Client: How can a nanobody grip a mostly helical surface where greasy and aromatic side chains lie among amides and lysines? It has to cover the former without stranding the latter. My target is a DUF2019 domain-containing protein from Marmoricola sp. OAE513.

Target sequence: MNADVERTLARYRDKAEAHAPLTTDHVRKANRLFKAMHQLAKELRSTEEGRAALLTMLDHPLPGVRMNAAAECLPFAPDAAVPVIEAIEQLGVFESLSAKYTLIGYRNGTLNMDW

Starting nanobody: EVQLVESGGGQVETGGSLRLSCQASGSISLINFRAWFRQRPGKEREFVATIDGNDTSTTYGSSVKGRFTISRDNAKSTVYLQMNSLKPEDTAVYYCYAKVFMLMSWGQGTQVTVSS

The predicted pose of the binder on its target:
């Protein structure tokens, strides 16, 4: 793995792990982390090696990390991402709401991950 | 950024009705969905209802299905929760929640108290 890609993935992973438990009382921190994660994910998506690196996050043990990674993978690897999001939808956890409406937006063409 | 303000809470007798409002401001055209959650005394926040930001797709928690209806008025940037056949166990702080892309927004909450 290219050293720059490895560093970018590590930064994404660290922020995703910090973001995942934040649901109610730390919304400003959660949103700052997500904005940073999204920019790192866009960087990763820009190269073949970075896309492969981002796909490795789909196996992460935390549902919040899997949900964020799968949403970022939808533009280039829906066959890998959609099953992950569908499984999260069925878990009945907080992220299941995001999973449901992310799939709706992806399927009807309204989801924009390039912001 | 999206800001959410709930209103319409109050005290009502068992069997009564209330309508909660959640008005959004800021980047409201980007909202994926809005939801209502509630927090009963001593409990974690629990899901109540959701509505898609673009169509009429809705989902309800099992304890409120058939009694509560979520709706929206896009002209007012407002989502409503019509609560009918209220029970004492519906007593809670009700929170509006919105998702813009993957960003979270929570309102400050509005108290609903259902007396016997």
């Amino acid at each position: 793995m290219n050293a720059d890609v490895e560093r970018t993935l590590a930064r994404y992973r660290d922020k995703a792990e910090a973001h995942a438990p934040l649901t109610t009382d730390h919304v400003r921190k959660a949103n700052r982390l997500f904005k940073a994660m999204h920019q790192l994910a866009k960087e990763l998506r820009s190269t073949e090696e970075g896309r492969a690196a981002l796909l490795t996050m789909l196996d992460h043990p935390l549902p919040g990390v899997r949900m964020n990674a799968a949403a970022e993978c939808l533009p280039f690897a829906p066959d890998a991402a959609v099953p992950v999001i569908e499984a999260i939808e069925q878990l009945g956890v907080f992220e299941s709401l995001s999973a449901k409406y992310t799939l709706i937006g992806y399927r009807n063409g309204t989801l924009n991950m390039d912001w | 950024e999206v800001q959410l303000v709930e209103s319409g809470g109050g005290q009502v007798e068992t069997g009564g009705s209330l309508r909660l409002s959640c008005q959004a401001s800021g980047s409201i055209s980007l909202i994926n969905f809005r939801a209502w959650f509630r927090q009963r005394p001593g409990k974690e926040r629990e899901f109540v209802a959701t509505i898609d930001g673009n169509d009429t797709s809705t989902t309800y928690g099992s304890s409120v299905k058939g009694r509560f209806t979520i709706s929206r008025d896009n002209a007012k940037s407002t989502v409503y929760l019509q609560m009918n056949s209220l029970k004492p166990e519906d007593t809670a702080v009700y929170y509006c929640y919105a998702k813009v892309f993957m960003l979270m927004s929570w309102g400050q909450g509005t108290q609903v108290t259902v007396s016997s």

Consultant: All the structures and outcomes here come from computation, and none from an experiment. Numbering runs sequentially along each chain, with no antibody scheme. Mutations are always in the binder, and each mutant builds on, and is compared with, the best design so far.

Client: What happens with Met102Gly and Met104Gln in CDR3?

Consultant: Met102 rests against target Phe34 and Met67, while Met104 meets target Thr23 and Phe94. The mutant scores about level, so the starting design stays. Gly102 only grazes Phe34; Gln104 lies against target Val27 and keeps the backbone hydrogen bond to target Asn31. Neither methionine seems essential.

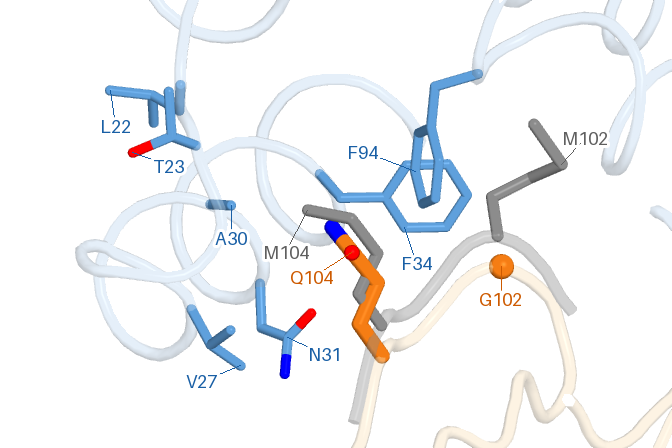
Met104Gln and Met102Gly near target Thr23, Val27, Asn31 and Phe34, with old side chains gray, new ones orange and target residues blue. The close-ups each come from a single predicted structure, whose polar contacts are dashed; the discussion ignores those that don't recur across predictions.

Client: And Asp52Tyr with Thr58Val, in CDR2?

Consultant: Asp52 sits against target Tyr101, and Thr58 has no stable contact. Predicted affinity decreases. The binder's placement becomes uncertain, so crowding by the larger tyrosine is only a guess.

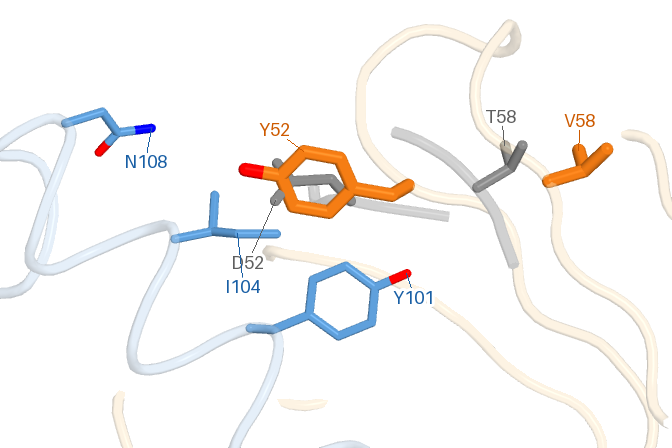
Asp52Tyr and Thr58Val near target Tyr101, Ile104 and Asn108.

Client: What about Thr59Ala and Leu103Met?

Consultant: Thr59 hydrogen-bonds to target Lys100, and Leu103 nestles among target Asn31, Phe34 and Lys35. This mutant scores below the start, without a reliable pose. Losing the hydroxyl or the branched shape could be responsible.

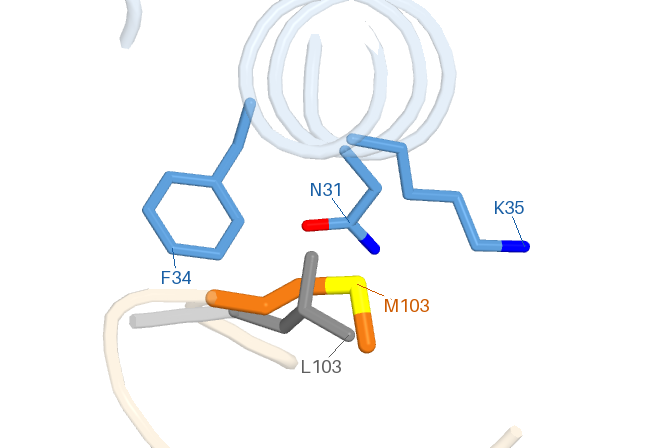
Leu103Met beside target Asn31, Phe34 and Lys35.

Client: Suppose we make Phe33Tyr and Met104Pro.

Consultant: Phe33, in CDR1, covers target Leu97 and Tyr101; Met104 bonds through its backbone to target Asn31. The pair is predicted to destabilize the complex greatly, and no dependable pose emerges. Proline lacks a backbone NH and may distort the loop, though the added hydroxyl could also matter.

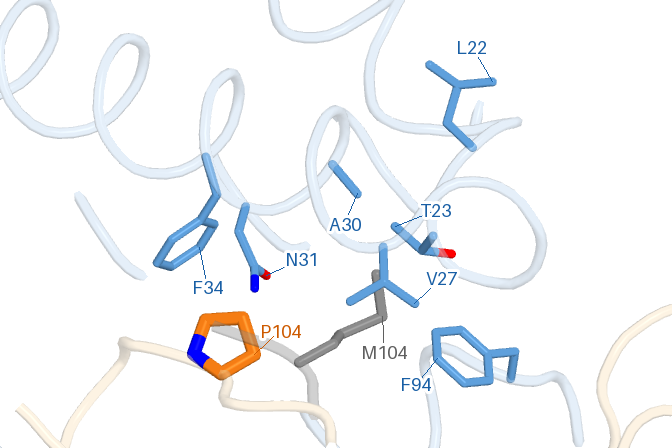
Met104Pro near target Thr23, Asn31 and Phe94.

Client: How do Asn32Ile, Ser57Asp and Met102Gly fare?

Consultant: Asn32 has no lasting contact, Ser57 brushes target Lys100 and Tyr101, and Met102 meets target Phe34 and Met67. Predicted affinity increases, and all three carry forward. Ile32 leans on Tyr101, while Asp57 hydrogen-bonds to it and forms a salt bridge with Lys100. Gly102 contributes little contact, so the other two plausibly help, but none is isolated.

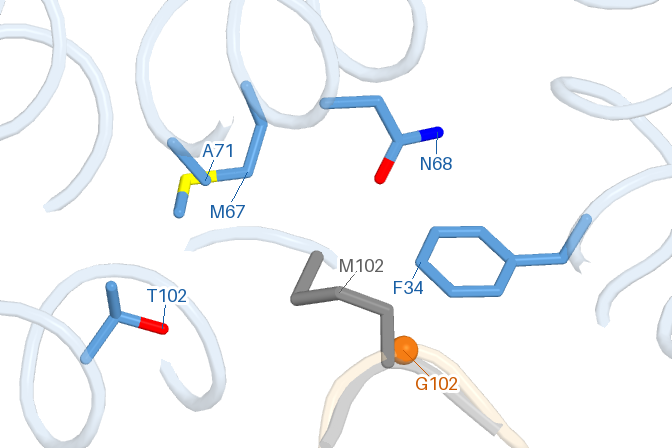
Met102Gly near target Phe34, Met67 and Asn68.

Client: Next, Ile32Ser, Phe33Glu and Phe101Leu?

Consultant: Ile32 and Phe33 both touch target Tyr101, and binder Phe101 touches target Trp115. The modelled interface deteriorates. Leu101 still reaches Trp115, but Ser32 scarcely reaches Tyr101, and Glu33 puts a charge against it and target Leu97. That patch probably prefers a nonpolar cover.

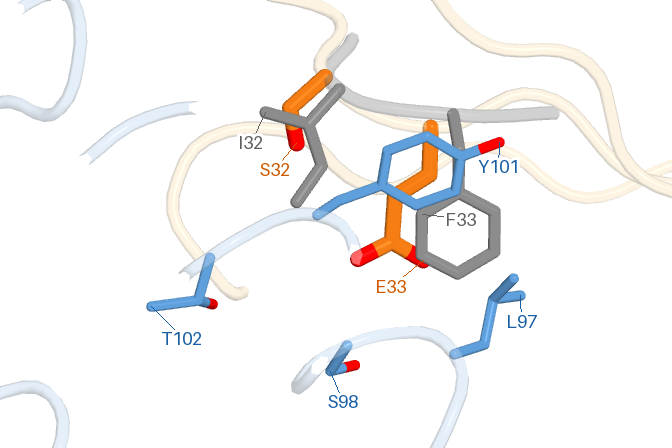
Phe33Glu and Ile32Ser beside target Leu97 and Tyr101.

Client: What of Phe33His, Thr50Ile and Ile51Phe?

Consultant: Phe33 and Thr50 lie against target Leu97 and Tyr101, with Thr50 hydrogen-bonding to the tyrosine; Ile51 just skims it. The mutant scores far below the best design so far, and its pose is unresolved. Isoleucine cannot make that hydrogen bond, which is one possible cause.

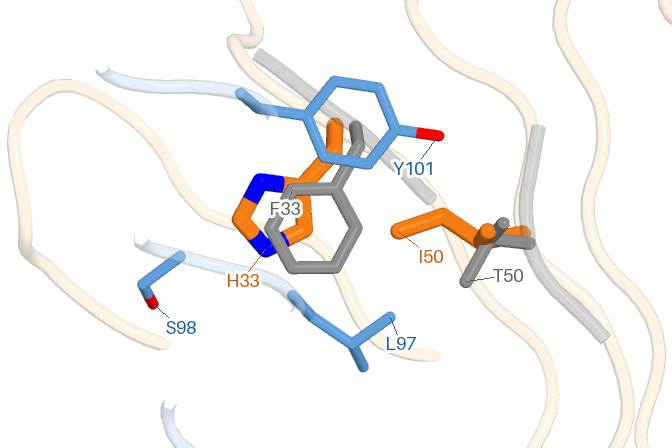
Phe33His and Thr50Ile near target Leu97, Ser98 and Tyr101.

Client: And Ile51Val with Asp52Ala?

Consultant: Ile51 is at the fringe of target Tyr101, and Asp52 is right against it. These are predicted to boost binding greatly, and both are kept. Val51 stays peripheral and Ala52 still meets the ring. Binder Leu30, Asn54 and Asp55 gain contact with target Asn112, Thr110 and Ile104, respectively. A small, uncharged residue at 52 may let the loops settle closer, although Val51 could share the credit.

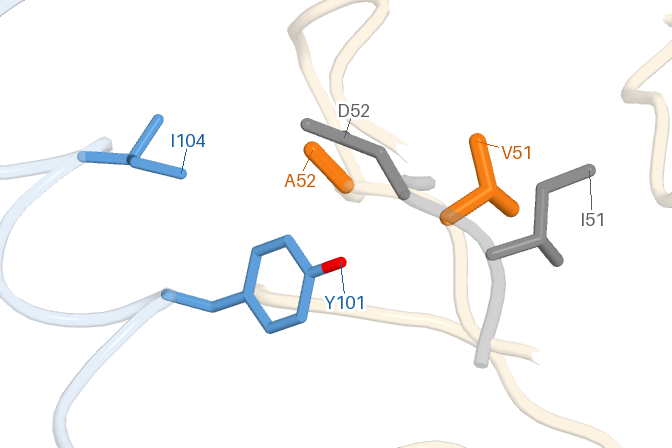
Asp52Ala and Ile51Val beside target Tyr101 and Ile104.

Client: Does Leu30Arg with Met104Phe change anything?

Consultant: Leu30 touches target Asn112; Met104 touches target Thr23 and Phe94. Predicted affinity is essentially unchanged, so neither is adopted. Arg30 lies against target Trp115, and Phe104 against target Thr23, Val27 and Ala30. Binder Asp55 loses its hydrogen bond to target Asn108, so gains and losses may cancel.

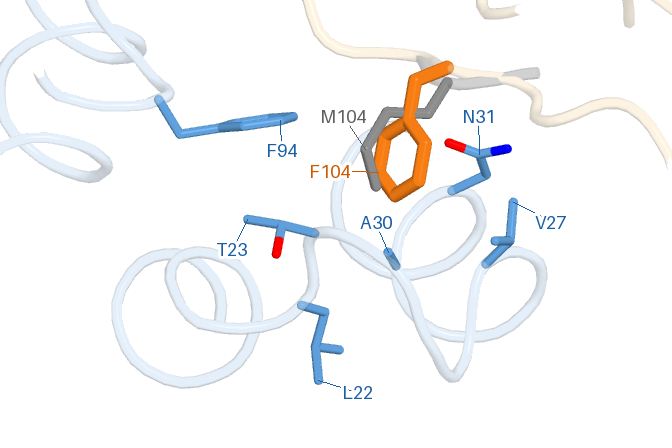
Met104Phe near target Thr23, Val27 and Ala30.

Client: How about Phe33Met, Thr58Trp and Leu103Gln?

Consultant: Phe33 spans target Leu97 and Tyr101, Thr58 hardly reaches Tyr101, and Leu103 fits among target Asn31, Phe34, Lys35 and Trp115. The modelled interface deteriorates sharply. Gln103 keeps those neighbours and adds a hydrogen bond to the Asn31 backbone, but Met33 loses Leu97 and Trp58 finds no partner. The extra bond apparently cannot offset weaker nonpolar packing.

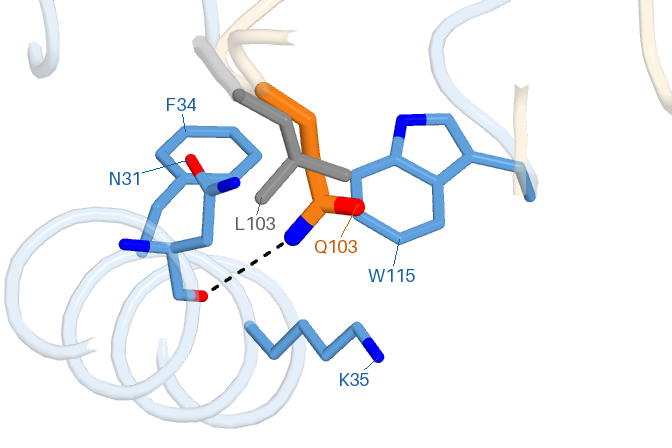
Leu103Gln among target Asn31, Phe34, Lys35 and Trp115.

Client: And Thr58Tyr with Leu103Trp?

Consultant: Again, Thr58 is marginal and Leu103 lies by target Phe34 and its neighbours. Predicted affinity decreases steeply. Tyr58 makes no consistent contact, Trp103 misses Phe34, and binder Thr50 loses its hydrogen bond to target Tyr101. The added bulk may shift the whole binder.

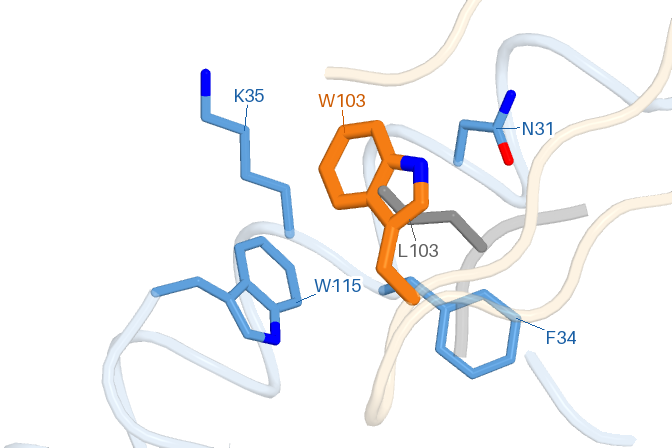
Leu103Trp beside target Asn31, Phe34, Lys35 and Trp115.

Client: What do Phe33Ile and Phe101Ser do?

Consultant: Phe33 covers target Leu97 and Tyr101, while binder Phe101 now sits among target Phe34, His38, Ala71, Glu72, Met113 and Trp115. They are predicted to diminish binding severely. Ile33 keeps its partners, but Ser101 retains only Trp115, probably leaving a largely hydrophobic pocket unfilled.

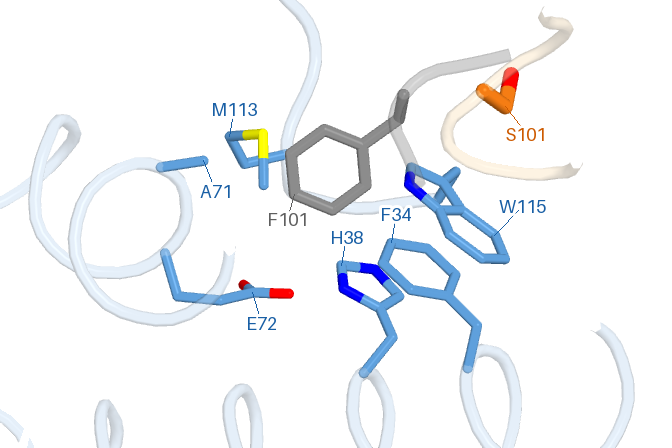
Phe101Ser near target Phe34, Ala71, Met113 and Trp115.

Client: Consider Asn54Val, Phe101Thr and Gly102Leu.

Consultant: Asn54 hydrogen-bonds to target Thr110, Phe101 fills that pocket, and Gly102 grazes target His19, Asn31 and Phe34. The mutant scores below the best design so far. Val54 loses the hydrogen bond, and Thr101 keeps only target Met113. Leu102 reaches target Phe34, Met67 and Asn68, seemingly too little to compensate.

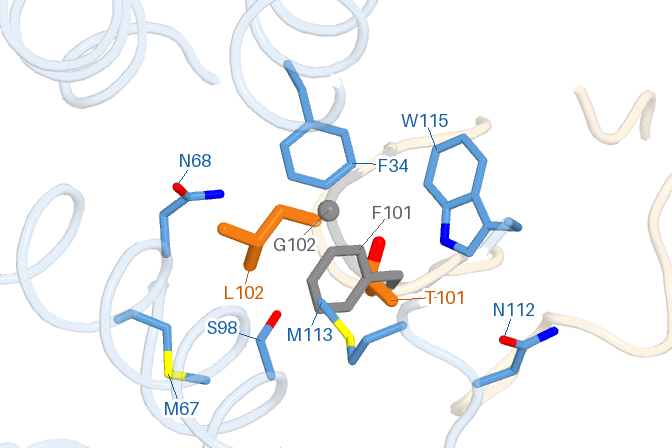
Phe101Thr and Gly102Leu near target Phe34, Met67 and Met113.

Client: What about Asp55Thr and Tyr97Asp?

Consultant: Asp55 touches target Ile104 and hydrogen-bonds to target Asn108; binder Tyr97 rests on target Phe94. The combination is predicted to destabilize the complex markedly. Thr55 hardly reaches its partners, Asp97 has none, and binder Asp57 loses its salt bridge. Both the lost polar contacts and the lost ring could contribute.

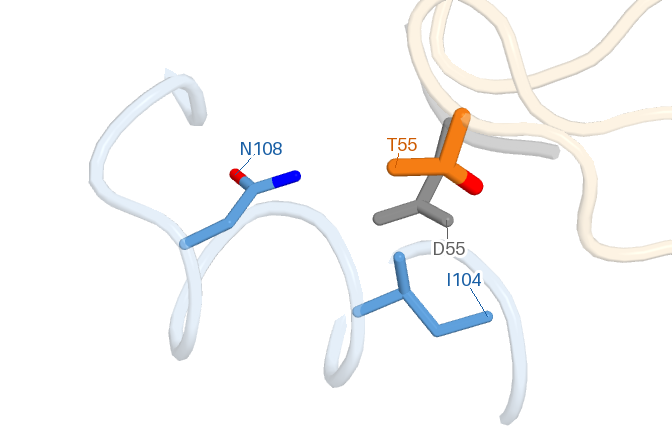
Asp55Thr beside target Ile104 and Asn108.

Client: And Lys99Gln with Met104Gln?

Consultant: Lys99 now only brushes target Ser98, and Met104 meets target Thr23 and Phe94. The modelled interface improves, so both carry forward. Gln99 hydrogen-bonds to Ser98. Gln104 bonds to the Thr23 backbone, touches target Val27 and keeps its backbone bond to target Asn31. These neutral amides plausibly outweigh the loss of binder Asp57's salt bridge. Met104Gln gave no gain alongside Met102Gly earlier, so Gln99 or the changed surroundings may matter.

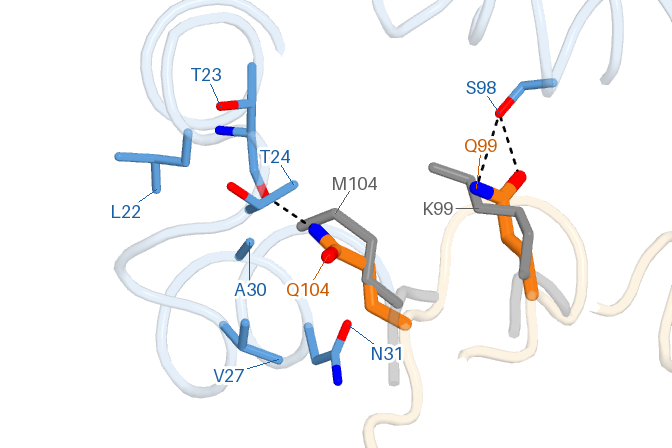
Met104Gln and Lys99Gln near target Thr23, Val27, Asn31 and Ser98.

Client: How do Thr50Trp and Gly102Asn compare?

Consultant: Thr50 touches target Leu97 and hydrogen-bonds to target Tyr101, while Gly102 makes only glancing contacts. Predicted affinity decreases greatly. Trp50 touches both residues but lacks the bond, and Asn102 gains one to target Ser98. Binder Leu30 and Asn54 lose contacts, suggesting that the larger side chains push the loops away.

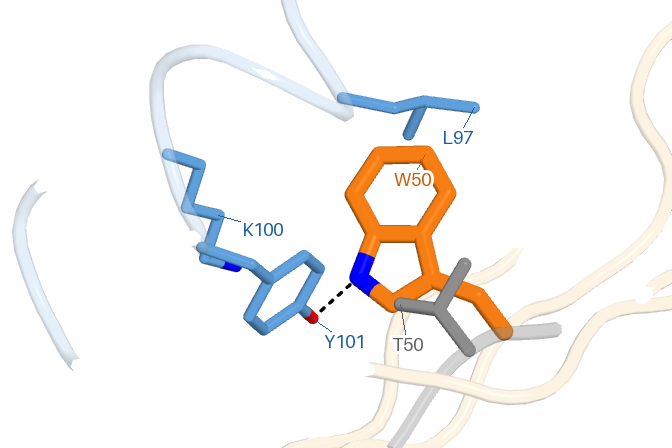
Thr50Trp beside target Leu97, Lys100 and Tyr101.

Client: What happens with Asn54Ser, Asp55Met and Thr58Ile?

Consultant: Asn54 touches target Thr110, Asp55 engages target Ile104 and Asn108, and Thr58 skims target Tyr101. The trio is predicted to diminish binding. Ile58 remains marginal, while Ser54 and Met55 both lose hold, which probably loosens the tip of CDR2.

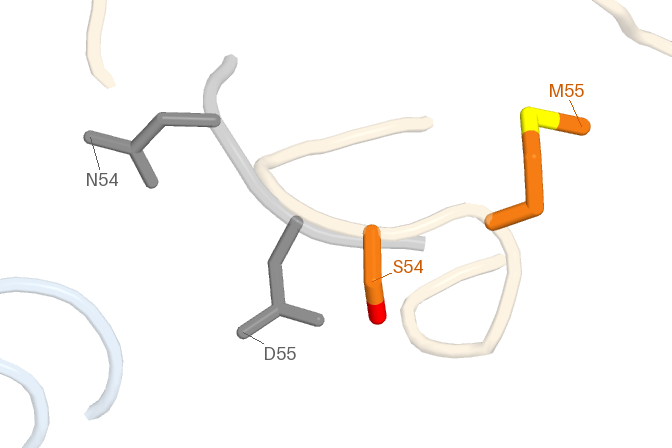
Asn54Ser and Asp55Met, with the old binder laid onto the new pose and no target residue near enough to draw.

Client: And Tyr97Val with Gln104Leu?

Consultant: Tyr97 now only grazes target Phe94; Gln104 engages target Thr23, Val27 and Asn31. This mutant scores far below the best design so far. Val97 has no regular contact and Leu104 keeps only the backbone bond to Asn31, though binder Asp57 regains its salt bridge. The contacts do not fully explain so large a drop.

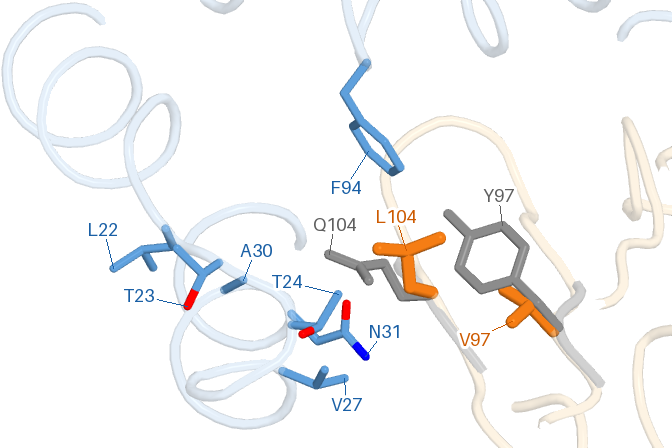
Gln104Leu and Tyr97Val near target Thr23, Val27, Asn31 and Phe94.

Client: What about Gly102Phe and Gln104Thr?

Consultant: Gly102 lies lightly by target Phe34, and Gln104 reaches target Thr23 and Val27. The modelled interface deteriorates. Thr104 loses both. Phe102 gains contacts including target Met67 and Asn68, but binder Phe101 loses those same two, so the rings may compete for space.

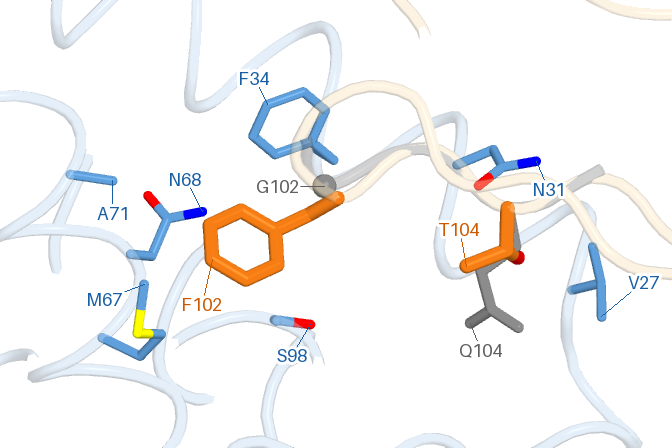
Gly102Phe and Gln104Thr near target Val27, Phe34, Met67 and Asn68.

Client: Which design comes out on top?

Consultant: The one carrying Asn32Ile, Ile51Val, Asp52Ala, Ser57Asp, Lys99Gln, Met102Gly and Met104Gln. It scores far above the start, and its interface is predicted with confidence.

Final nanobody: EVQLVESGGGQVETGGSLRLSCQASGSISLIIFRAWFRQRPGKEREFVATVAGNDTDTTYGSSVKGRFTISRDNAKSTVYLQMNSLKPEDTAVYYCYAQVFGLQSWGQGTQVTVSS

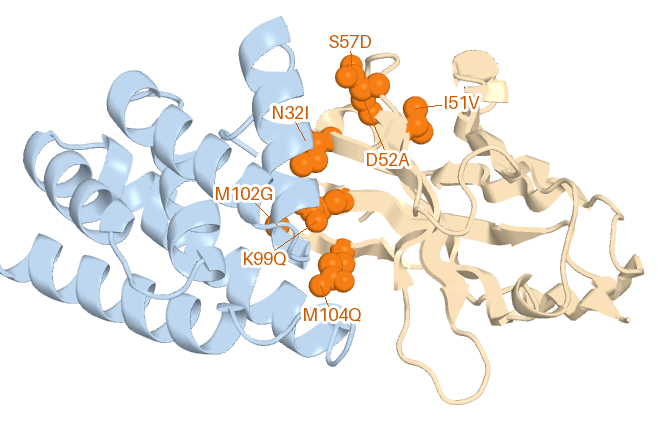
The whole final complex, with the target pale blue, the binder pale orange and side chains that differ from the start as orange spheres.

Client: So what does this target want?

Consultant: The predictions favor a close, mostly nonpolar cover over target Leu97 and Tyr101: binder Ile32, Phe33, a small Ala52, and Thr50 with its hydrogen bond. Around target Phe34, they favor an aromatic ring at binder 101, leucine at 103 and glycine between them.

At the edges they favor polar side chains that reach a partner: binder Asn54 by target Thr110, Asp55 to Asn108, Gln99 to Ser98, and Gln104 to the Thr23 backbone. The salt bridge to target Lys100 appears dispensable.

Mutations came in groups, so individual preferences remain inferences. Still, the predictions argue against bulk at binder 50, 52, 58 and 102, replacing Phe33, Tyr97 or Leu103, small polar residues at 101, and proline at 104.